Tuning a minibinder against a peptidyl-prolyl isomerase

The target was a mammalian peptidyl-prolyl cis-trans isomerase. Its site was a largely hydrophobic stretch of beta strands, rich in phenylalanine and bordered by loops and helices.

Target sequence: MVKPTVFFDIAVDGEPLGCFSFELFADKVPKTAENFRALSTGEKGFGYKGSCFHRIIPGFMCQGGDFTRHTNTNGSQFFICTKTEWLNGKHVVFGKLKEGMNVVQAMGGFGSKNGKTSKKITIADCGQL

Starting 68-residue minibinder: SDDEDAVLLFSTELAFRHADTFLSPESARAVRRSFRKHGEDPDFLKAFFRAISRRDRAEVERLLKRYP

Modelled complex:
Amino acid sequence: MVKPTVFFDIAVDGEPLGCFSFELFADKVPKTAENFRALSTGEKGFGYKGSCFHRIIPGFMCQGGDFTRHTNTNGSQFFICTKTEWLNGKHVVFGKLKEGMNVVQAMGGFGSKNGKTSKKITIADCGQL
Amino acid sequence: SDDEDAVLLFSTELAFRHADTFLSPESARAVRRSFRKHGEDPDFLKAFFRAISRRDRAEVERLLKRYP
Repeated sequence: MVKPTVFFDIAVDGEPLGCFSFELFADKVPKTAENFRALSTGEKGFGYKGSCFHRIIPGFMCQGGDFTRHTNTNGSQFFICTKTEWLNGKHVVFGKLKEGMNVVQAMGGFGSKNGKTSKKITIADCGQL
Repeated sequence: SDDEDAVLLFSTELAFRHADTFLSPESARAVRRSFRKHGEDPDFLKAFFRAISRRDRAEVERLLKRYP
């Protein structure tokens, strides 16, 4: 099975920062990978386009995907983990960064220890490659 | 640091479904409640995701007591 690749174009307070892409593990976690792919394309009429990374902790993770703003739902939320040694396994992962490490690292510069971002970090565009 | 898997995607929903495969129903519900209460705490996130990814039932149970 060909692994899907999705891209995120990132903006900081509306100004372009850059693009990064993920390869999704559709072979190992097909339901999760397909859901993330479909939310990235917006083919169901809703998804990640225009949503924000609401929490960024440098050296740990970036959290996004809460486009419905529901406090008790985690069905669409995802984490981009920039340091993986603490996971010590892949049972909870469904994809990996393919290109754009420099953009992910730059996003970290707008985060903080408590995760509050210094600027609004948005997914200005996203889709499947 | 030049590690091979520097940046990974993970989700709380996938973690919950994974936890369902090795925890009792009561403990699995407790994990979801704990994430709702403590999900803003970075130490909580790191500890729970690590324990769940390792399928470490004893550590998850210990963490549930630490984060009631």

All structures and binding effects here came from evaluating modelled interfaces, with nothing measured. At the start, the binder's strand made backbone hydrogen bonds with target F79, C81, F94, G95 and L97. Its first helix lay by target T32 and V92, and its third covered target F60 and W86. Each step mutated the best design so far, called the baseline.

1. V7W/P42Y changed binder V7, a strand residue resting on target T82, L97 and M101, and P42, which met target I57 and F60 from the third helix. The variant was dropped, as it was predicted to bind worse. No reliable complex emerged. Either large aromatic ring may have crowded its surroundings.

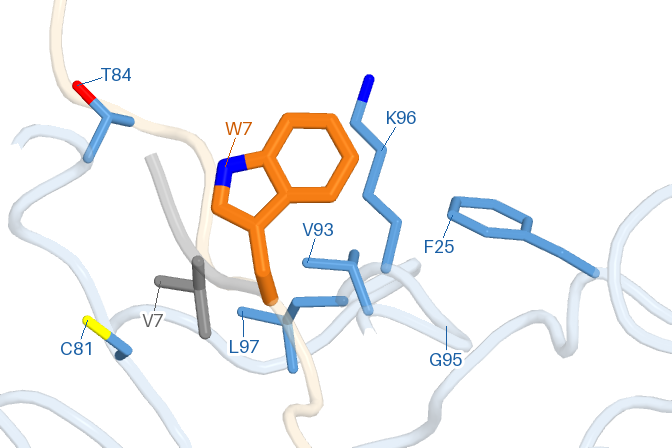
V7W near target C81, V93 and L97, with the old side chain gray, the new one orange and target residues blue. In every panel, a dashed line is a polar contact in that particular model; the discussion ignores those that don't recur across predictions.

2. L14I/L45D altered L14 in the first helix, which touched target V29, V92, V93 and F94, and L45 in the third, which touched target F60 and F79. Swapped into the baseline, the pair impaired predicted binding. The binder could not be placed with confidence. Burying a carboxylate against phenylalanines was a plausible cause, though the branched isoleucine may also have fitted poorly.

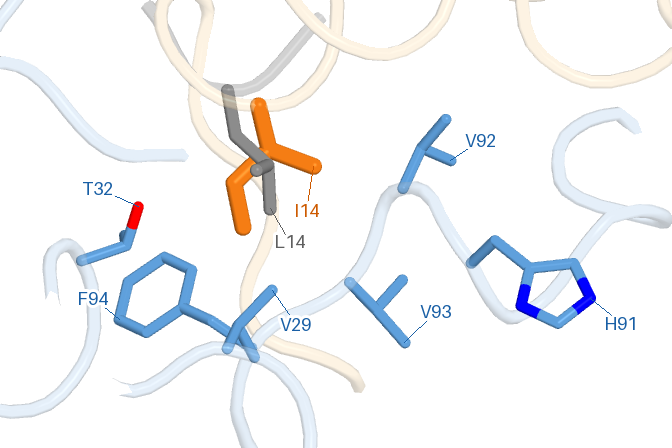
L14I beside target V29, T32, V92 and F94.

3. L9V/R55L shortened strand residue L9, nestled against target F22, F36, F94 and G95, and replaced the binder's own R55, a loop residue without lasting target contact. For this variant, predicted binding deteriorated sharply, and the pose was uncertain. Valine probably fell short of the aromatic cluster, although the loop mutation could have contributed.

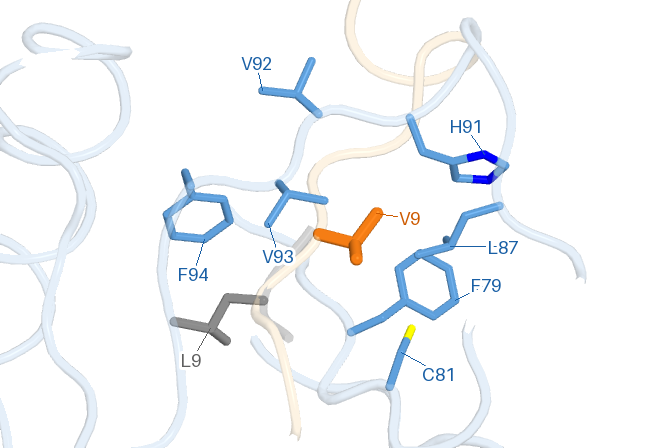
L9V with target F79, C81, V93 and F94.

4. S11R/R17E changed S11, a strand residue that only grazed target T32, Q77, F79, V92 and F94, and R17, which hydrogen-bonded to target T32 from the first helix. When the pair was introduced, computed binding declined. There was no dependable structure to inspect, but arginine may have lacked room, or glutamate may have forfeited the hydrogen bond.

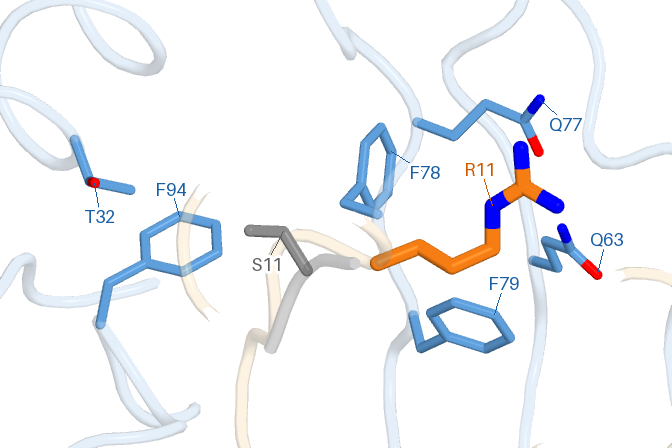
S11R among target T32, Q77, F79 and F94.

5. E13Q/L45I neutralized E13, next to target G75 in the binder's first helix, and reshaped L45 over target F60 and F79. The variant brought no predicted gain or loss, so the baseline stayed. Both new residues kept the same partners, suggesting that the charge was dispensable and that an equally sized hydrocarbon could stand in for leucine.

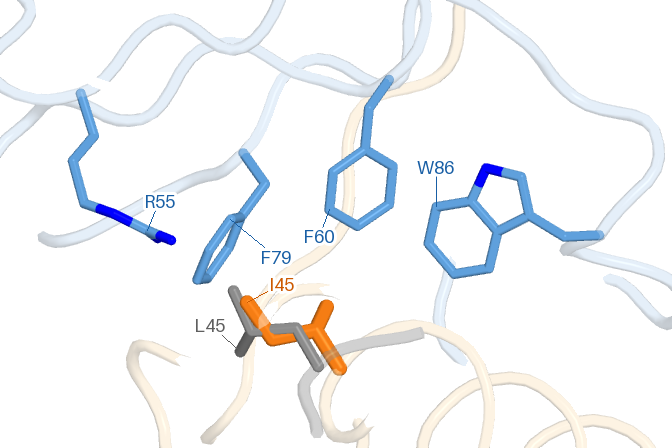
L45I with target R55, F60, F79 and W86.

6. F10L removed a ring from the strand, where it had touched target F79, C81, V92 and V93. Swapped in, it boosted predicted binding and was carried forward. Leucine kept the backbone bond to target F79 but traded packing there for target L87, while binder L14 lost target F94. The smaller, more adaptable side chain probably fitted this hydrophobic space better.

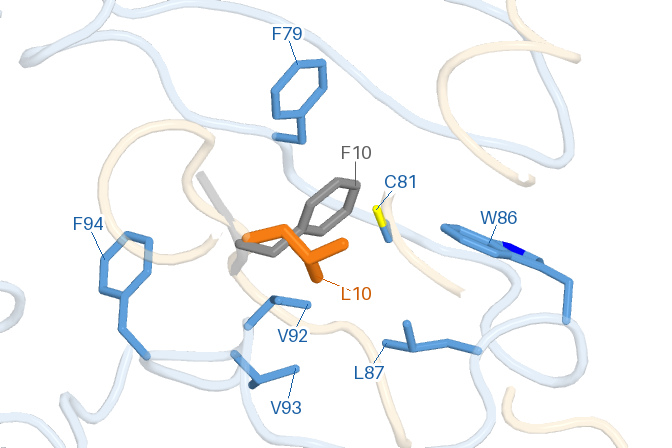
F10L among target F79, C81, L87 and V93.

7. K46R exchanged a third-helix lysine lying against target F60 and W86. For this variant, predicted binding remained about the same, and it was not retained. Arginine kept both partners, as seemed reasonable for another long, positive side chain. A new backbone hydrogen bond from binder A6 to target T84 brought no evident benefit.

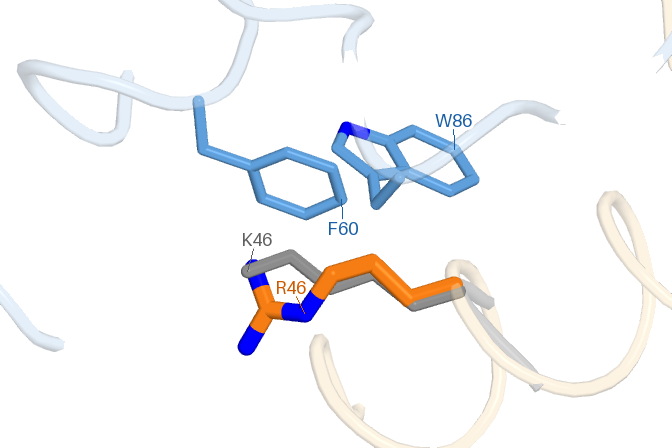
K46R beside target F60 and W86.

8. D3T/E13R replaced loop residue D3, which brushed target T84, and E13, beside target G75. When these entered the baseline, modelled binding declined. Both positions kept their contacts and binder A6 bonded to target T84, but binder R17 lost its hydrogen bond to target T32. A second arginine one helical turn away may have repelled it, though the mutations were not separated.

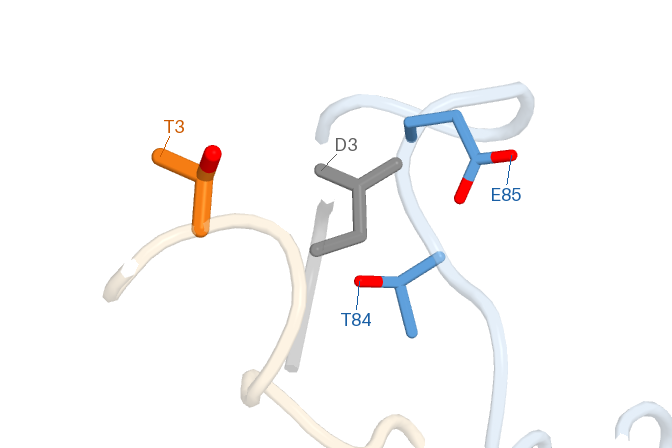
D3T near target T84 and E85.

9. L8V/A15I trimmed strand residue L8, which contacted target T84, V93 and K96, and enlarged A15, facing target V92 from the first helix. The variant was a keeper, predicted to bind far better. Valine retained the backbone bond to target C81 and packed only against V93, while isoleucine stayed on target V92. Binder L10 regained target F79 but lost V92 and V93, and binder L14 regained target F94. Valine's preference for strands and isoleucine's extra bulk may have improved the seating, but neither could be credited alone.

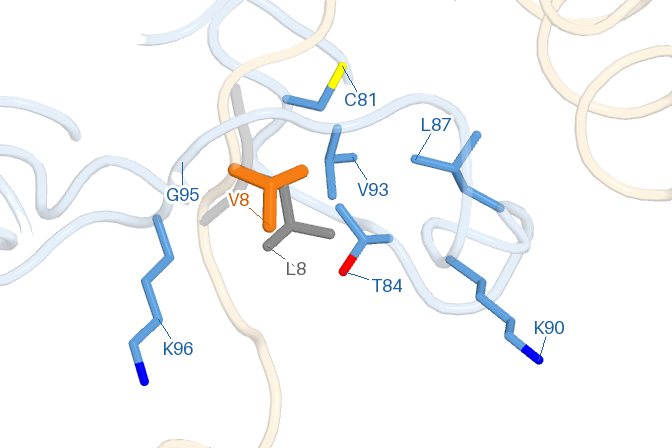
L8V with target C81, T84, V93 and K96.

10. L14D/L45R placed charges at L14, then touching target V29, T32, V92, V93 and F94, and at L45, then touching target F60. Swapped into the baseline, they severely impaired predicted binding and left no trustworthy pose. Both faced largely nonpolar surroundings, where stripping water from a charge was probably costly.

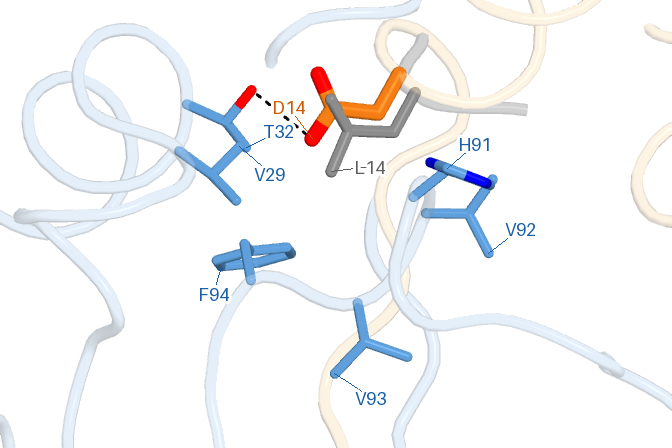
L14D near target V29, T32, V92 and F94.

11. L14N/K46R put a neutral amide at that same L14 site and revisited K46, against target F60 and W86. For this variant, predicted binding improved, and it became the baseline. Binder N14 hydrogen-bonded to target T32 and the backbone of H91 and V92, while binder R46 touched only target F60. Binder V8 picked up target L87, and binder L10 recovered target V92 and V93. Since K46R alone had been neutral on an earlier baseline, asparagine's hydrogen bonds were the likelier explanation.

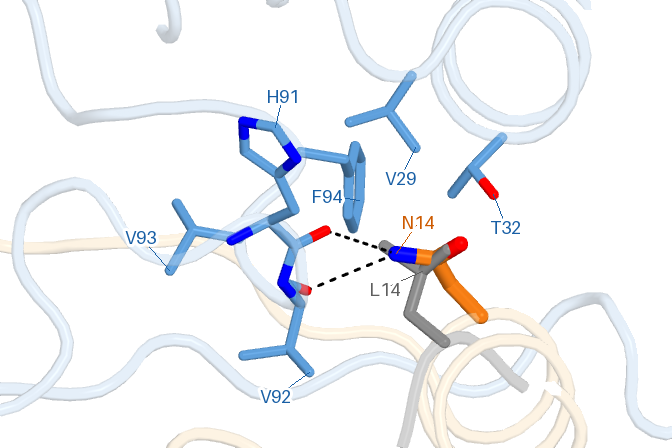
L14N beside target T32, H91 and V92.

12. L10F/E40K restored the ring at L10, amid target F79, C81, L87, V92 and V93, and reversed the charge of loop residue E40, which leaned on target R55 and bonded to it through the backbone. The variant was dropped, with much worse predicted binding. Phenylalanine lacked the target V92 contact, and lysine scarcely reached target R55. Charge repulsion probably added to the poorer ring fit suggested by step 6.

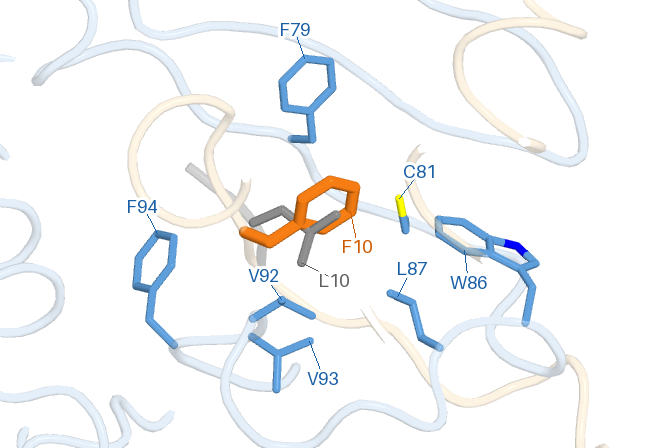
L10F among target F79, C81, L87 and V92.

13. V7D/N14E introduced acids at V7, against target T82, L97 and M101, and N14, bonded to target T32, H91 and V92. Swapped in, they impaired computed binding. Aspartate kept its backbone bond to target L97 but exchanged T82 and M101 for I80 and C81. Glutamate still bonded to target T32 but lost the bonds to the target backbone, probably because a carboxylate cannot donate hydrogen bonds as an amide does. Either change could have been responsible.

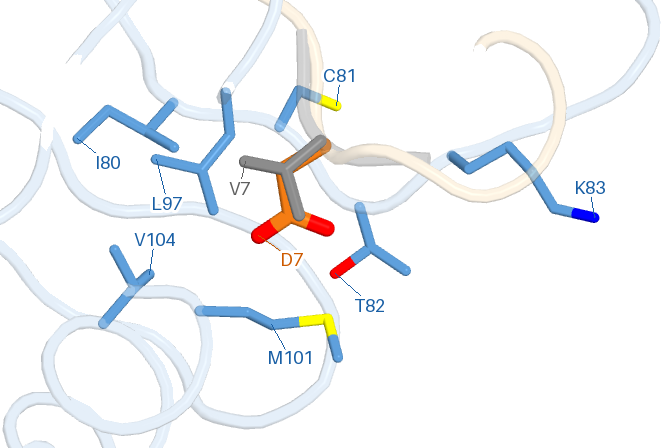
V7D with target I80, C81, L97 and M101.

14. L9V/F49Y again shortened L9, beside target F22, F36 and F94, and added a hydroxyl to third-helix F49, against target F60, F79, C81 and W86. For this variant, expected binding deteriorated greatly, with no convincing pose. Both variants containing L9V had now fared very badly, suggesting that leucine's reach mattered, although a buried hydroxyl could also have hurt.

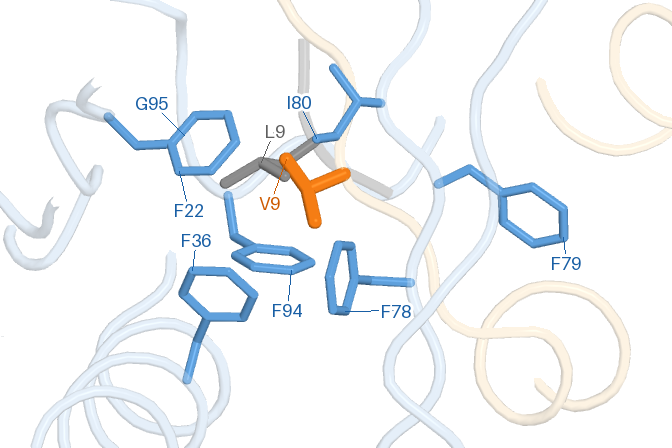
L9V among target F22, F36, F94 and G95.

15. L45R alone replaced the leucine covering target F60 and F79. When it was introduced, predicted binding declined steeply, and the complex could not be modelled reliably. A long, charged side chain apparently did not suit this aromatic patch. That could also have accounted for step 10, leaving the effect of L14D unresolved.

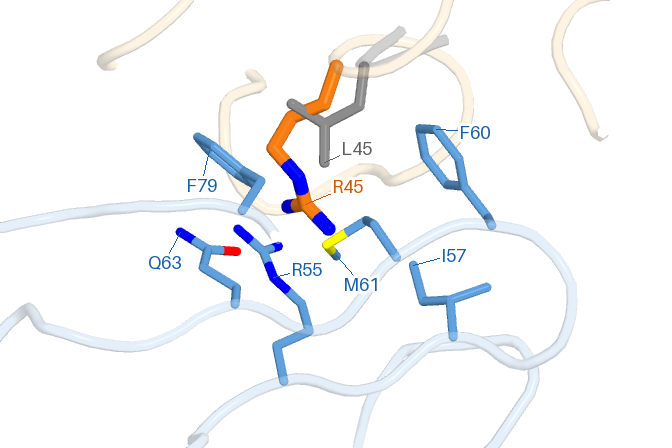
L45R laid onto the earlier design's pose, near target R55, F60, M61 and F79.

16. N14S/L45M shortened N14, the partner of target T32, H91 and V92, and lengthened L45, on target F60 and F79. The variant was dropped, being predicted to bind far worse. Serine bonded to the backbone of target V92 but not to T32 or H91, while methionine kept leucine's partners and added target M61. Serine was probably too short to span the polar site, and methionine may have pressed in too far.

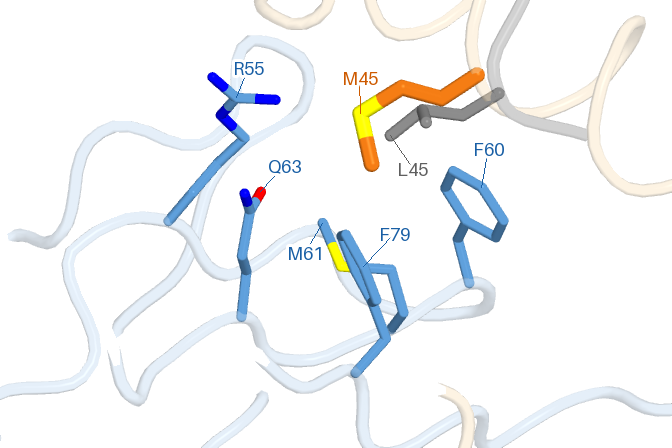
L45M beside target F60, M61 and F79.

17. V7A/F35L shrank V7, on target T82, L97 and M101, and second-helix F35, on target F79. Swapped into the baseline, they greatly impaired modelled binding. Alanine held on only to target L97, backbone bond included, and leucine made no consistent target contact. Lost hydrophobic coverage at either position was a likely cause.

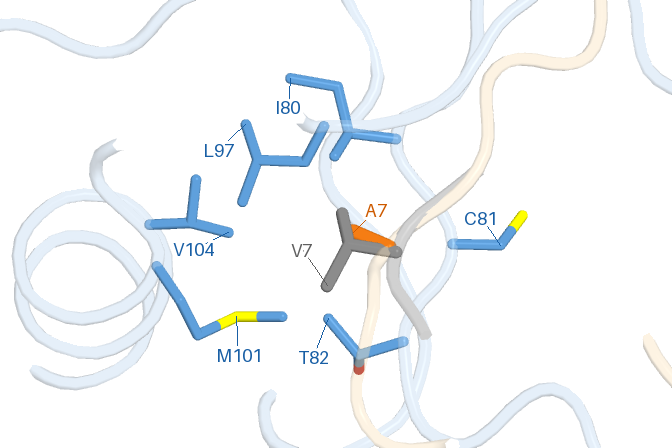
V7A near target T82, L97 and M101.

18. R46V replaced the arginine resting on target F60. For this variant, predicted binding deteriorated sharply. Valine touched both target F60 and W86, so local contacts did not explain the result. Farther off, binder T12 lost its hydrogen bonds to target Q77, and binder V8 lost target L87. Valine, a poor helix former, may have altered how the binder sat.

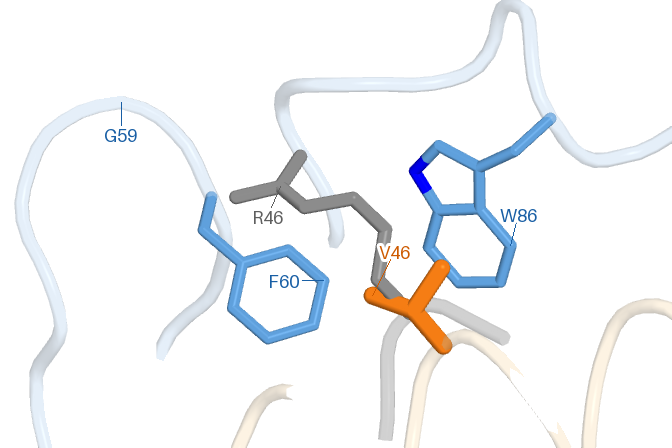
R46V with target G59, F60 and W86.

19. L10P/T12I changed L10, backbone-bonded to target F79 and also touching C81, L87, V92 and V93, and first-helix T12, bonded to target Q77. When both were introduced, predicted binding held roughly steady, so the baseline stayed. Those hydrogen bonds disappeared, with proline touching target V92 and F94 and isoleucine touching target F79. The pose shifted, pairing the backbone of binder A6 with target L97 and binder V7 with target C81. This new alignment may have compensated for proline's missing backbone NH.

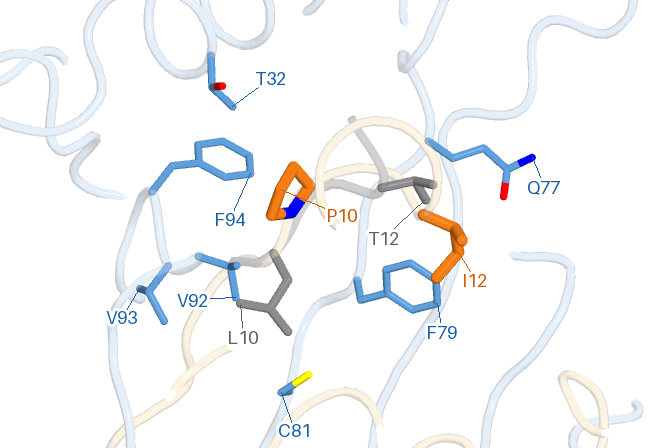
L10P/T12I near target Q77, F79, V92 and F94.

The best design came from step 11 and carried L8V/F10L/L14N/A15I/K46R. It was predicted to bind far better than the start, with a confidently modelled interface.

Final sequence: SDDEDAVVLLSTENIFRHADTFLSPESARAVRRSFRKHGEDPDFLRAFFRAISRRDRAEVERLLKRYP

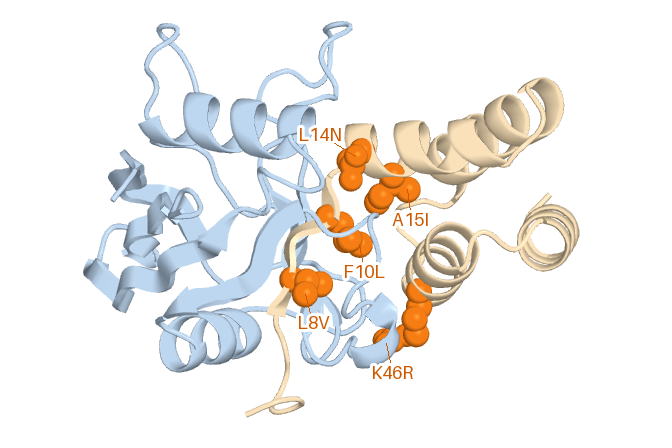
The whole final complex, with the target pale blue, the binder pale orange and side chains that differ from the start as orange spheres.

Overall, the predictions favored a hydrophobic binder strand at positions 7 to 10, paired with the target's backbone. The preferred set was valine at 7 and 8, leucine at 9 reaching target F22, F36 and F94, and leucine over phenylalanine at 10. In the first helix, they favored asparagine at 14, bridging target T32 and the backbone of H91 and V92. Binder T12 and R17 supplied further hydrogen bonds, and isoleucine at 15 was favored together with valine at 8.

Across target F60, F79 and W86, the predictions favored leucine or probably isoleucine at binder position 45 and a long arginine or lysine at 46, with binder F35 and F49 retained and binder E40 beside target R55. The clearest things to avoid were arginine at 45 and valine at 46. Paired mutations also argued, less firmly, against shortening position 9, making 7 tiny, bulky or acidic, putting serine or glutamate at 14, or placing a positive charge at 11, 13 or 40.